# Editing an antibody Fv against a bacterial copper chaperone

The surface that the antibody covered on this bacterial copper chaperone comprised a helix, the C-terminal strand, the turn between them and parts of the neighbouring strands and loops. It offered exposed backbone groups, acidic side chains and small hydrophobic patches.

Target: MTITLTVNGMNCGHCTQTITKAIMAIDAKATVETDIPSKTVKVSTEVDREKISAAVVDAGYDVLSIV

Starting design: VH: EVQLVQSGAEVKKPGSSVKVSCKASGGTLSDSVFSWVRQAPGQGLEWMGGILFISGTTNYAQKFQGRVTITADESTSTAYMELSSLRSEDTAVYYCARRKTPHSFLTRSWGQGTLVTVSS VL: NFMLTQPHSVSESPGKTVTISCTRSSGNIRNYAVYWYQQRPGSAPTTVIYRLGLRASGVPDRFSGSIDSSSNSASLTISGLKTEDEADYYCQSDDDITGIIVFGGGTKLTVL

Structure prediction before any mutation:
């Protein structure tokens, strides 16, 4: 399953690394694609979308939408 | 989660200044942003400004620019807010609040509040 | 600068559903985070909801948040109302360019 999060505050390479690490901590098999210009994080995962979003929020970023 | 403990209530005269402290414990503070929010009696929450703990970089609400100074002491894990030229309308409960990083505006922790009364 | 407008008060009976609105005066609200805080009398505020149904730890799933782009507003919805939900509720948003934070005026929820 692929979900796309729009994430505010993701403005640097360290930001994308932190977000990726947070997601992979709850699903080590996830694939994560970040794009700073569009503020999107695409996640291939079997973990519930609310848990993925919570991991990003817990890492210190605002989640604006999930599709 | 980080706990925030504020200094005690103060009674001040108009024209004076007040400095409120907010000591943090129970977590990693390095990327934290400490904010100050006040609430006049019977009124809502009003953001005054904040400080990025590690760098000392500040941002103030326009209403308070020139009267508020926010500082941090990393060695004691304490943030401070000083409000000068006090007026009776500055009577309020002053809260410190913490955001985990500068990348989110979510307030994670609130202090217990400090009542500042400005009376002649 | 922008403002967040909330109704002054709302009321509803136990077991029913209430919705509290938060309208942003400028800038498309979908581009900004919106957070909700609960304040019981005599207490500091506590975080209730992250946008889009993310709840702070310990917050019941009967609390939810949503966005309506056509009215440029966010909403906090509380279903299955309990008397313990009686409190003031504040929305918060930001302007990430200037770094300012704005709270709504607050809504007093009465559970009759």
């Amino acid at each position: 399953m692929t979900i796309t999060l729009t994430v505010n505050g993701m403005n640097c390479g360290h930001c994308t690394q932190t977000i990726t690490k947070a997601i992979m901590a709850i699903d080590a098999k996830a694939t994560v694609e970040t794009d700073i210009p569009s503020k999107t994080v695409k996640v291939s995962t079997e973990v519930d979308r609310e848990k993925i979003s919570a991991a990003v929020v817990d890492a210190g970023y605002d989640v604006l939408s999930i599709v | 989660e980080v706990q925030l403990v504020q200094s005690g209530a103060e009674v001040k005269k108009p024209g004076s200044s007040v400095k409120v402290s907010c000591k943090a414990s129970g977590g990693t503070l390095s990327d934290s942003v400490f904010s100050w929010v006040r609430q006049a009696p019977g009124q809502g929450l009003e953001w005054m400004g904040g400080i990025l703990f590690i760098s000392g970089t500040t941002n103030y609400a326009q209403k308070f620019q020139g009267r508020v100074t926010i500082t941090a002491d990393e060695s004691t894990s304490t943030a401070y807010m000083e409000l000068s030229s006090l007026r009776s309308e500055d009577t309020a409960v002053y809260y410190c609040a913490r955001r985990k990083t500068p990348h989110s505006f979510l307030t994670r922790s609130w202090g217990q509040g400090t009542l500042v009364t400005v009376s002649s | 600068n922008f403002m967040l407008t909330q109704p002054h008060s709302v009321s509803e009976s136990p077991g029913k559903t209430v919705t509290i609105s938060c309208t942003r005066s400028s800038g498309n609200i979908r581009n900004y985070a919106v957070y909700w805080y609960q304040q019981r009398p005599g207490s500091a505020p506590t975080t209730v909801i992250y946008r889009l149904g993310l709840r702070a730890s310990g917050v019941p799933d009967r609390f939810s948040g949503s966005i309506d782009s056509s009215s440029n507003s966010a909403s906090l919805t509380i279903s299955g109302l309990k008397t313990e939900d009686e409190a003031d509720y504040y929305c918060q948003s930001d302007d990430d360019i200037t770094g300012i934070i704005v709270f709504g005026g607050g809504t007093k929820l009465t559970v009759l």

Numbering is sequential along each chain. Binder residues carry the prefix VH or VL, and those without a prefix belong to the target. All structures, and every gain, loss or neutral result, were computed rather than measured.

In the starting model, CDR-H3 lay along V57 to D62 and reached G9 and C15. CDR-L1 also met D62, while CDR-L2 touched S53, L64 and S65. Each round was compared with the baseline, the best design up to that point.

## Round 1

With VH H103E and VH S104N, the modelled interface deteriorated sharply. In CDR-H3, the histidine had hydrogen-bonded to the G9 backbone and rested against G9, C15 and Y61, while the serine had touched Y61 and hydrogen-bonded to D62. The variant could not be placed reliably, so its contacts were unknown. An added negative charge may have suited this acidic region poorly.

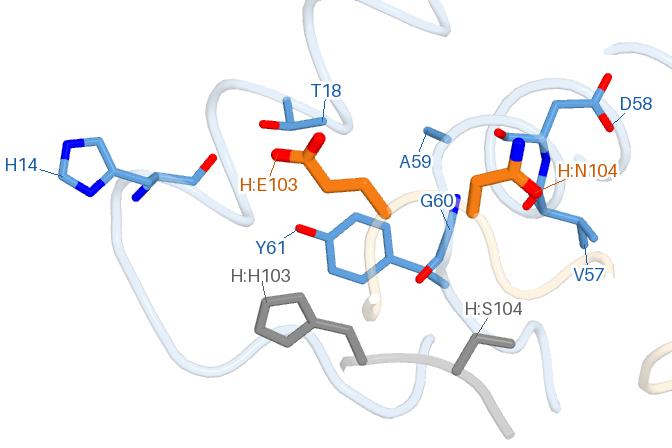
VH H103E and VH S104N overlaid on the earlier pose near G60 and Y61, with old side chains gray, new ones orange and target residues blue. In every panel, a dashed line is a polar contact in that particular model; the description keeps to bonds found in a majority of the models.

## Round 2

VL D94L in CDR-L3 scored about level with the baseline and was not kept. Leucine removed a negative charge close to D62 but only grazed that residue. Elsewhere, VH R108 gained a salt bridge to D58 and VL D96 lost one to K39, changes that may have offset each other.

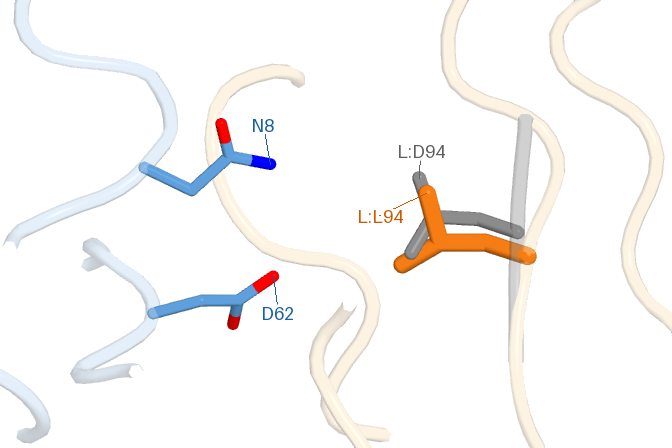
VL D94L with N8 and D62.

## Round 3

The predicted effect of VH H103L, VH S104D and VL Y50V was strongly negative. No dependable pose emerged. Leucine could not supply the histidine's hydrogen bond to G9, aspartate would probably repel D62, and valine shortened a framework side chain that had leaned on V57. Any of these could have contributed.

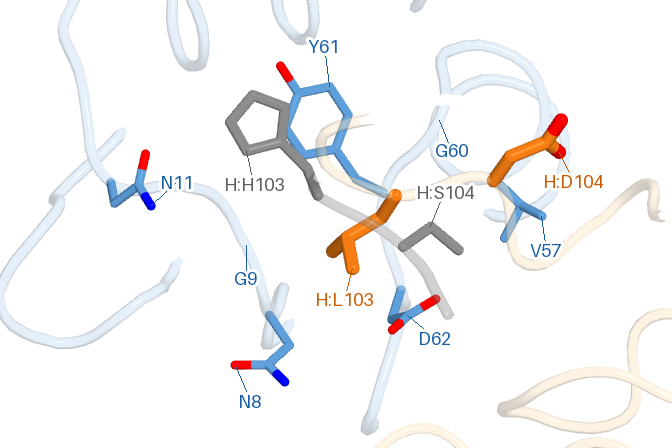
VH H103L and VH S104D overlaid on the earlier pose near G9, Y61 and D62.

## Round 4

VL R30G, VL N31D and VL Y32N improved the modelled interface and entered the baseline. The original CDR-L1 residues had only brushed L64 or N8. Afterwards, the VL D31 backbone hydrogen-bonded to N8, and VH R108 formed a salt bridge with D58. Because the new hydrogen bond used the main chain, the loop may have settled into a better position, though no single edit could be credited.

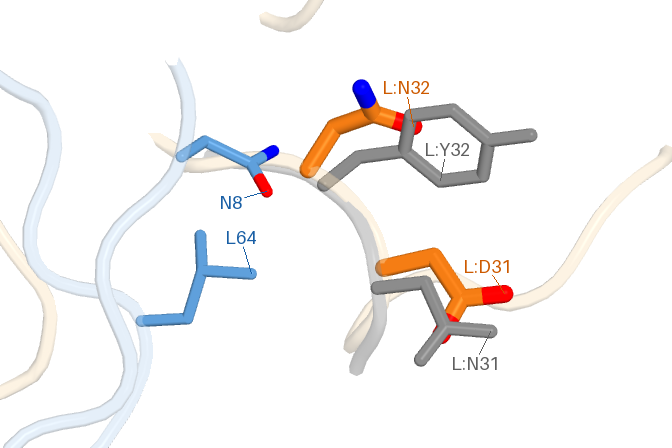
VL N31D and VL Y32N with N8 and L64.

## Round 5

A variant carrying VH F105L, VH L106I and VL Y35N scored far below the baseline. All three positions had bordered D62: VH F105 bonded to it through the backbone, VH L106 touched it lightly, and VL Y35 provided both packing and a hydrogen bond. The new binding geometry was uncertain, but asparagine was plausibly too short to replace the tyrosine.

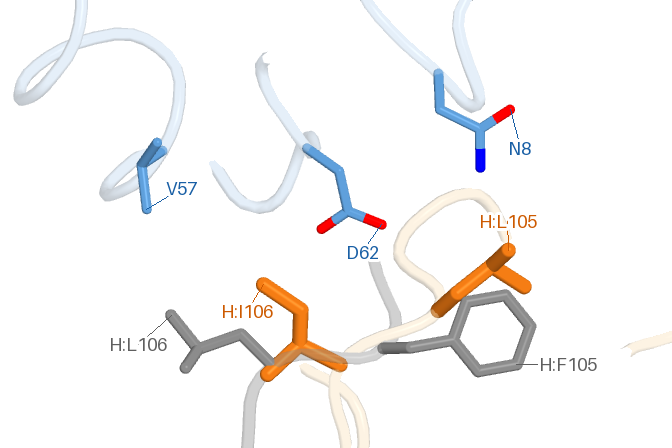
VH F105L and VH L106I with N8, V57 and D62.

## Round 6

VH F105Y alone was expected to give a weaker binder. Tyrosine added a hydroxyl to the ring and preserved the backbone hydrogen bond to D62, so the contacts did not explain the decline.

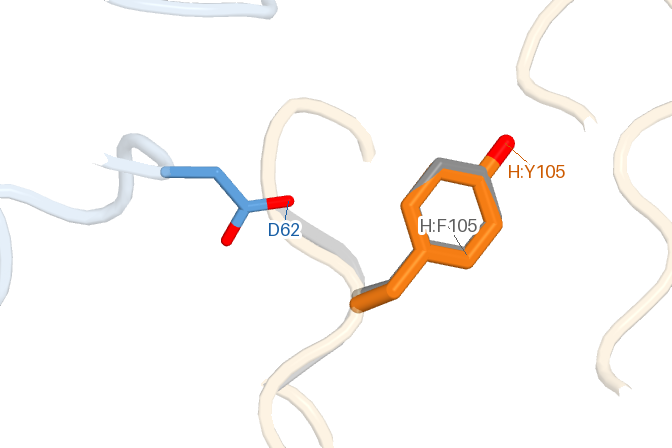
VH F105Y beside D62.

## Round 7

Together, VL G30D, VL D31T and VL R55K had a negative predicted effect. The backbone hydrogen bond from VL position 31 switched from N8 to K39, while VL position 30 still skimmed L64 and VL position 55 made no lasting contact. VL D96 gained packing against N8, but VH H103 lost it against C15 and VH S104 against G60. The VL edits may therefore have disturbed the seating of CDR-H3.

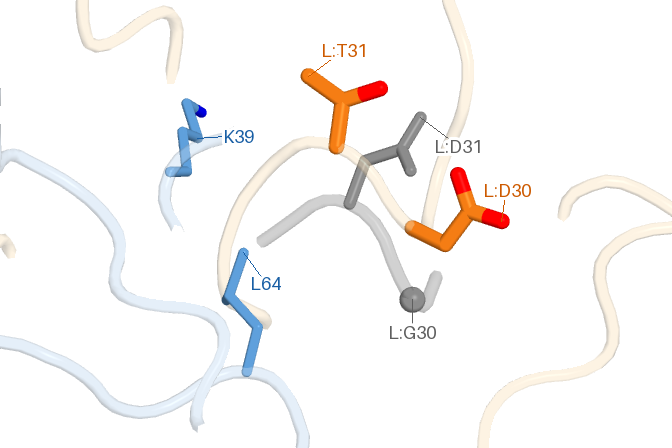
VL D31T and VL G30D with K39 and L64.

## Round 8

The combination of VL N32I, VL R51V and VL D96A was inferior by the score. VL R51 lay against V57 in this baseline, whereas the shorter valine scarcely reached V63. The isoleucine retained only a faint contact with L64, and the alanine gave up marginal ones with N8 and K39. The bond from VL D31 to N8 also disappeared, suggesting a looser fit across VL.

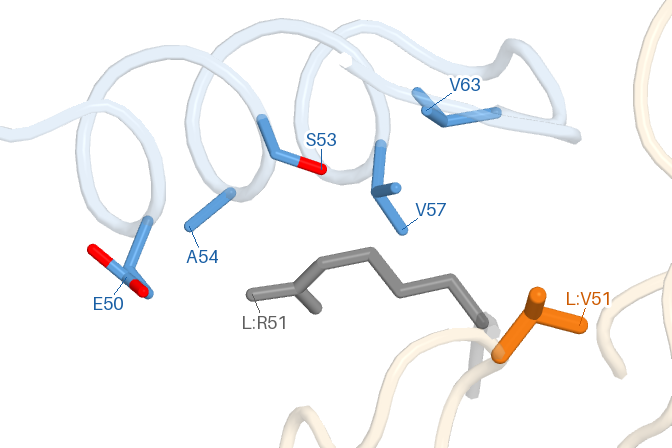
VL R51V with S53, A54, V57 and V63.

## Round 9

The modelled interface deteriorated with VL D31V, VL N32L and VL D94K. The valine lacked the backbone bond to N8, and the leucine remained peripheral. Lysine removed the like-charge pairing with D62 but formed no salt bridge in its place. VH F105 also exchanged its backbone bond to D62 for packing, so lost hydrogen bonds may have outweighed any electrostatic relief.

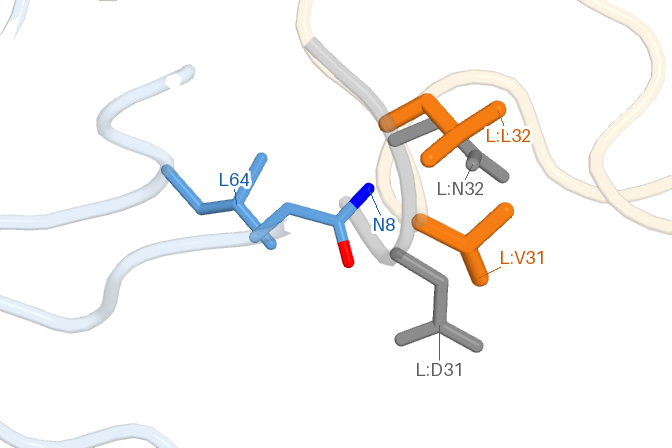
VL D31V and VL N32L with N8 and L64.

## Round 10

VH F105R with VL L52Y was expected to make a much weaker binder. Arginine kept the backbone bond to D62, and tyrosine covered L64 and S65 as leucine had. VL D96 gained a hydrogen bond to N8, and VL D94 no longer sat close to D62. However, VL D31 lost its bond to N8 and VH S104 its packing against G60, perhaps because the longer side chains shifted the fit.

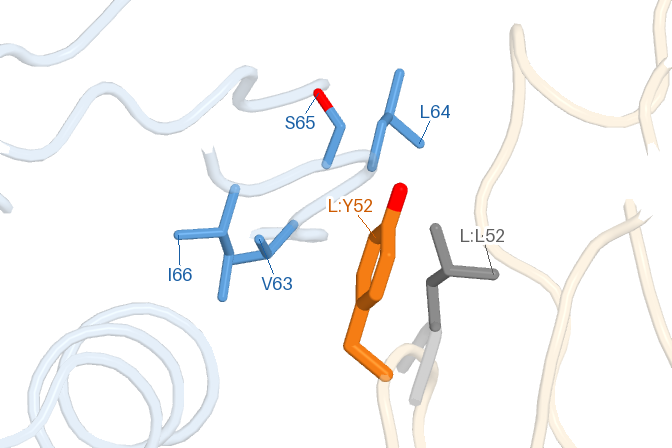
VL L52Y beside the strand from V63 to I66.

## Round 11

VH F53L and VL D96N scored above the baseline, and both were carried forward. Neither residue at VH position 53, in CDR-H2, held a steady contact. VL D96 had lightly touched N8 and K39, and its replacement grazed only N8. Removing a negative charge near an acidic surface may have helped, but no new contact accounted for the gain, and the edits were not tested separately.

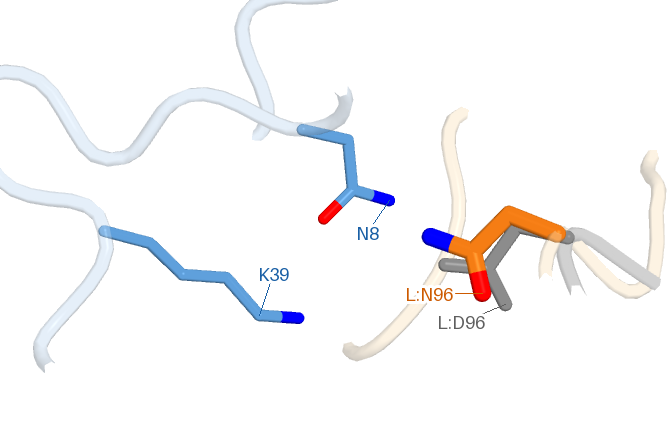
VL D96N with N8 and K39.

## Round 12

With VH F105Y, VL G30E and VL D31N, the design was markedly inferior by the score. The backbone bonds to D62 and N8 both persisted, and the glutamate, like the glycine, hardly touched L64. These contacts left the drop unexplained, although glycine may have allowed a loop shape less accessible to other residues.

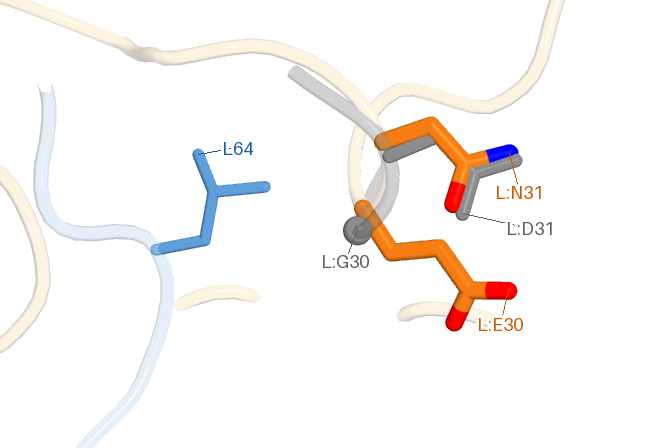
VL D31N and VL G30E near L64.

## Round 13

The predicted effect of VH T107I was positive, and the edit joined the baseline. Neither side chain made a persistent contact with the target. Isoleucine kept threonine's branching while replacing its hydroxyl with a larger nonpolar group, so it may have supported CDR-H3 through packing within the antibody.

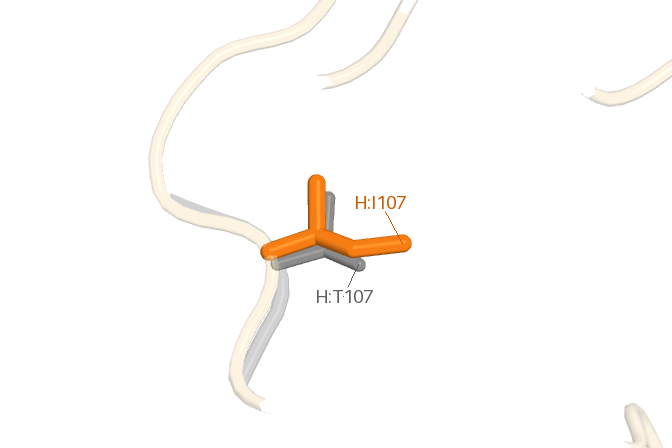
VH T107I, with no target residue near enough to be drawn.

## Round 14

VH S104W, VL G30I and VL N32F caused the modelled interface to deteriorate severely. The serine had fitted against G60 and Y61 while bonding to D62, whereas the two VL residues had made only glancing contacts. The variant had no trustworthy pose. Tryptophan was probably too bulky for the serine's site, though the CDR-L1 edits could also have mattered.

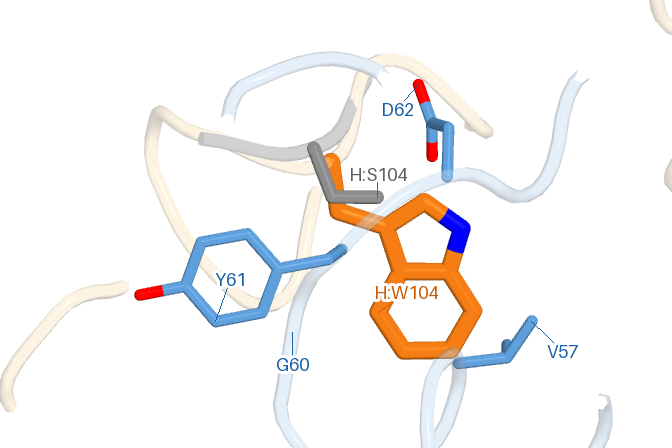
VH S104W with V57, G60, Y61 and D62.

## Round 15

The pair VH H103S and VH F105R scored far below the baseline. Serine still touched G9 and Y61 but lacked the histidine's hydrogen bond to G9 and its contact with C15, consistent with a shorter reach. Arginine again preserved the backbone bond to D62, and its share of the loss was unresolved. The like-charge contact between VL D94 and D62 vanished without rescuing the design.

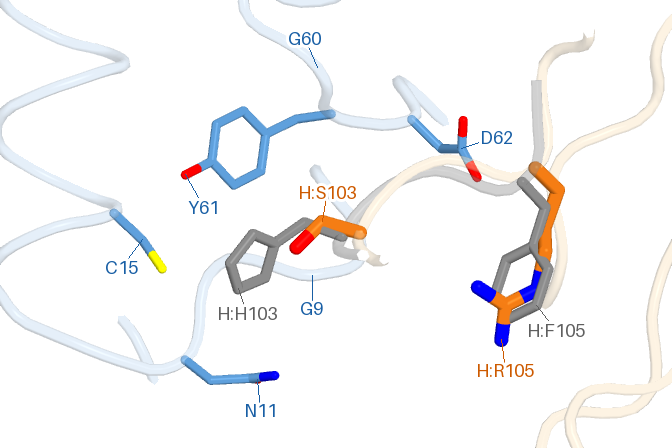
VH H103S and VH F105R with G9, C15, Y61 and D62.

## Round 16

VH F105Y, made alone on the updated baseline, had an essentially neutral predicted effect and was not adopted. The backbone bond to D62 was again unchanged. The same edit had been unfavorable in round 6, so the intervening edits may have made the hydroxyl easier to accommodate, but the contacts did not show how.

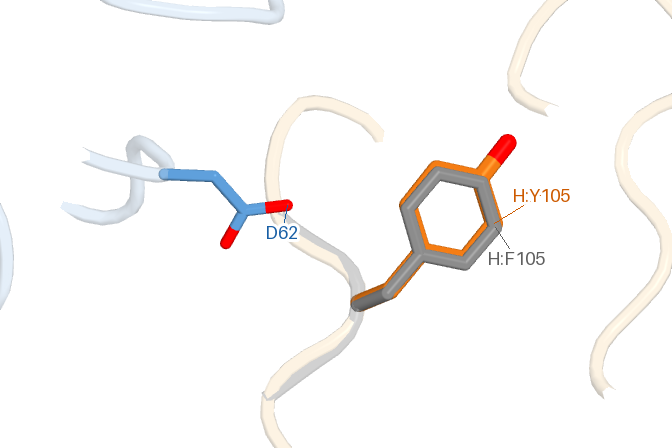
VH F105Y and the neighbouring D62.

## The final design and what the target favors

The best design came from round 13 and combined VH F53L, VH T107I, VL R30G, VL N31D, VL Y32N and VL D96N. It was far superior to the start by the score, and its interface was predicted with confidence.

Final design: VH: EVQLVQSGAEVKKPGSSVKVSCKASGGTLSDSVFSWVRQAPGQGLEWMGGILLISGTTNYAQKFQGRVTITADESTSTAYMELSSLRSEDTAVYYCARRKTPHSFLIRSWGQGTLVTVSS VL: NFMLTQPHSVSESPGKTVTISCTRSSGNIGDNAVYWYQQRPGSAPTTVIYRLGLRASGVPDRFSGSIDSSSNSASLTISGLKTEDEADYYCQSDDNITGIIVFGGGTKLTVL

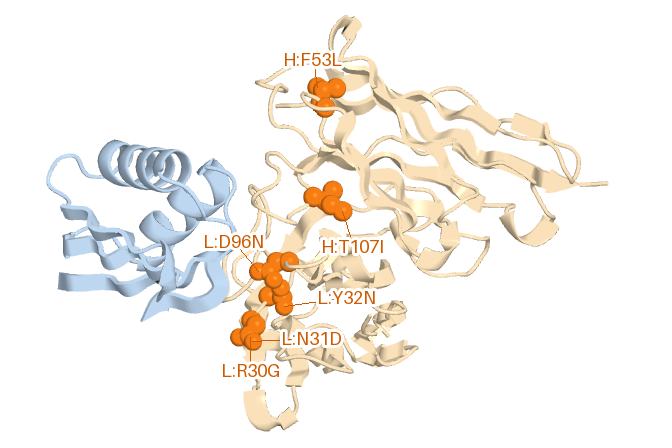
The final complex, with the target pale blue, the binder pale orange and side chains that differ from the start as orange spheres.

The predictions favored keeping the contact residues of CDR-H3. VH K100, VH T101 and VH R108 offered hydrogen bonds to the backbone of D58, G60 and V57 respectively, and the arginine also paired with the D58 side chain, though these three were never varied. The preferred designs had a polar ring at VH H103 spanning G9, C15 and Y61, with a small hydroxyl side chain at VH S104 and a long aromatic one at VL Y35 both bonding to D62. No replacement bettered phenylalanine at VH position 105. VL Y50, VL R51, VL L52 and VL L54 supplied long or hydrophobic side chains over the helix and final strand.

The predicted gains arose around this core, in designs with glycine and small polar residues at VL positions 30 to 32, a neutral amide at VL position 96 alongside VH L53, and isoleucine at VH position 107. Mostly on the evidence of combined edits, the predictions argued against replacing VH H103 or VH S104, shortening VL Y35, VL Y50 or VL R51, placing arginine at VH position 105, and adding hydrophobic bulk to CDR-L1. No variant that relieved the apparent repulsion between VL D94 and D62 scored above its baseline.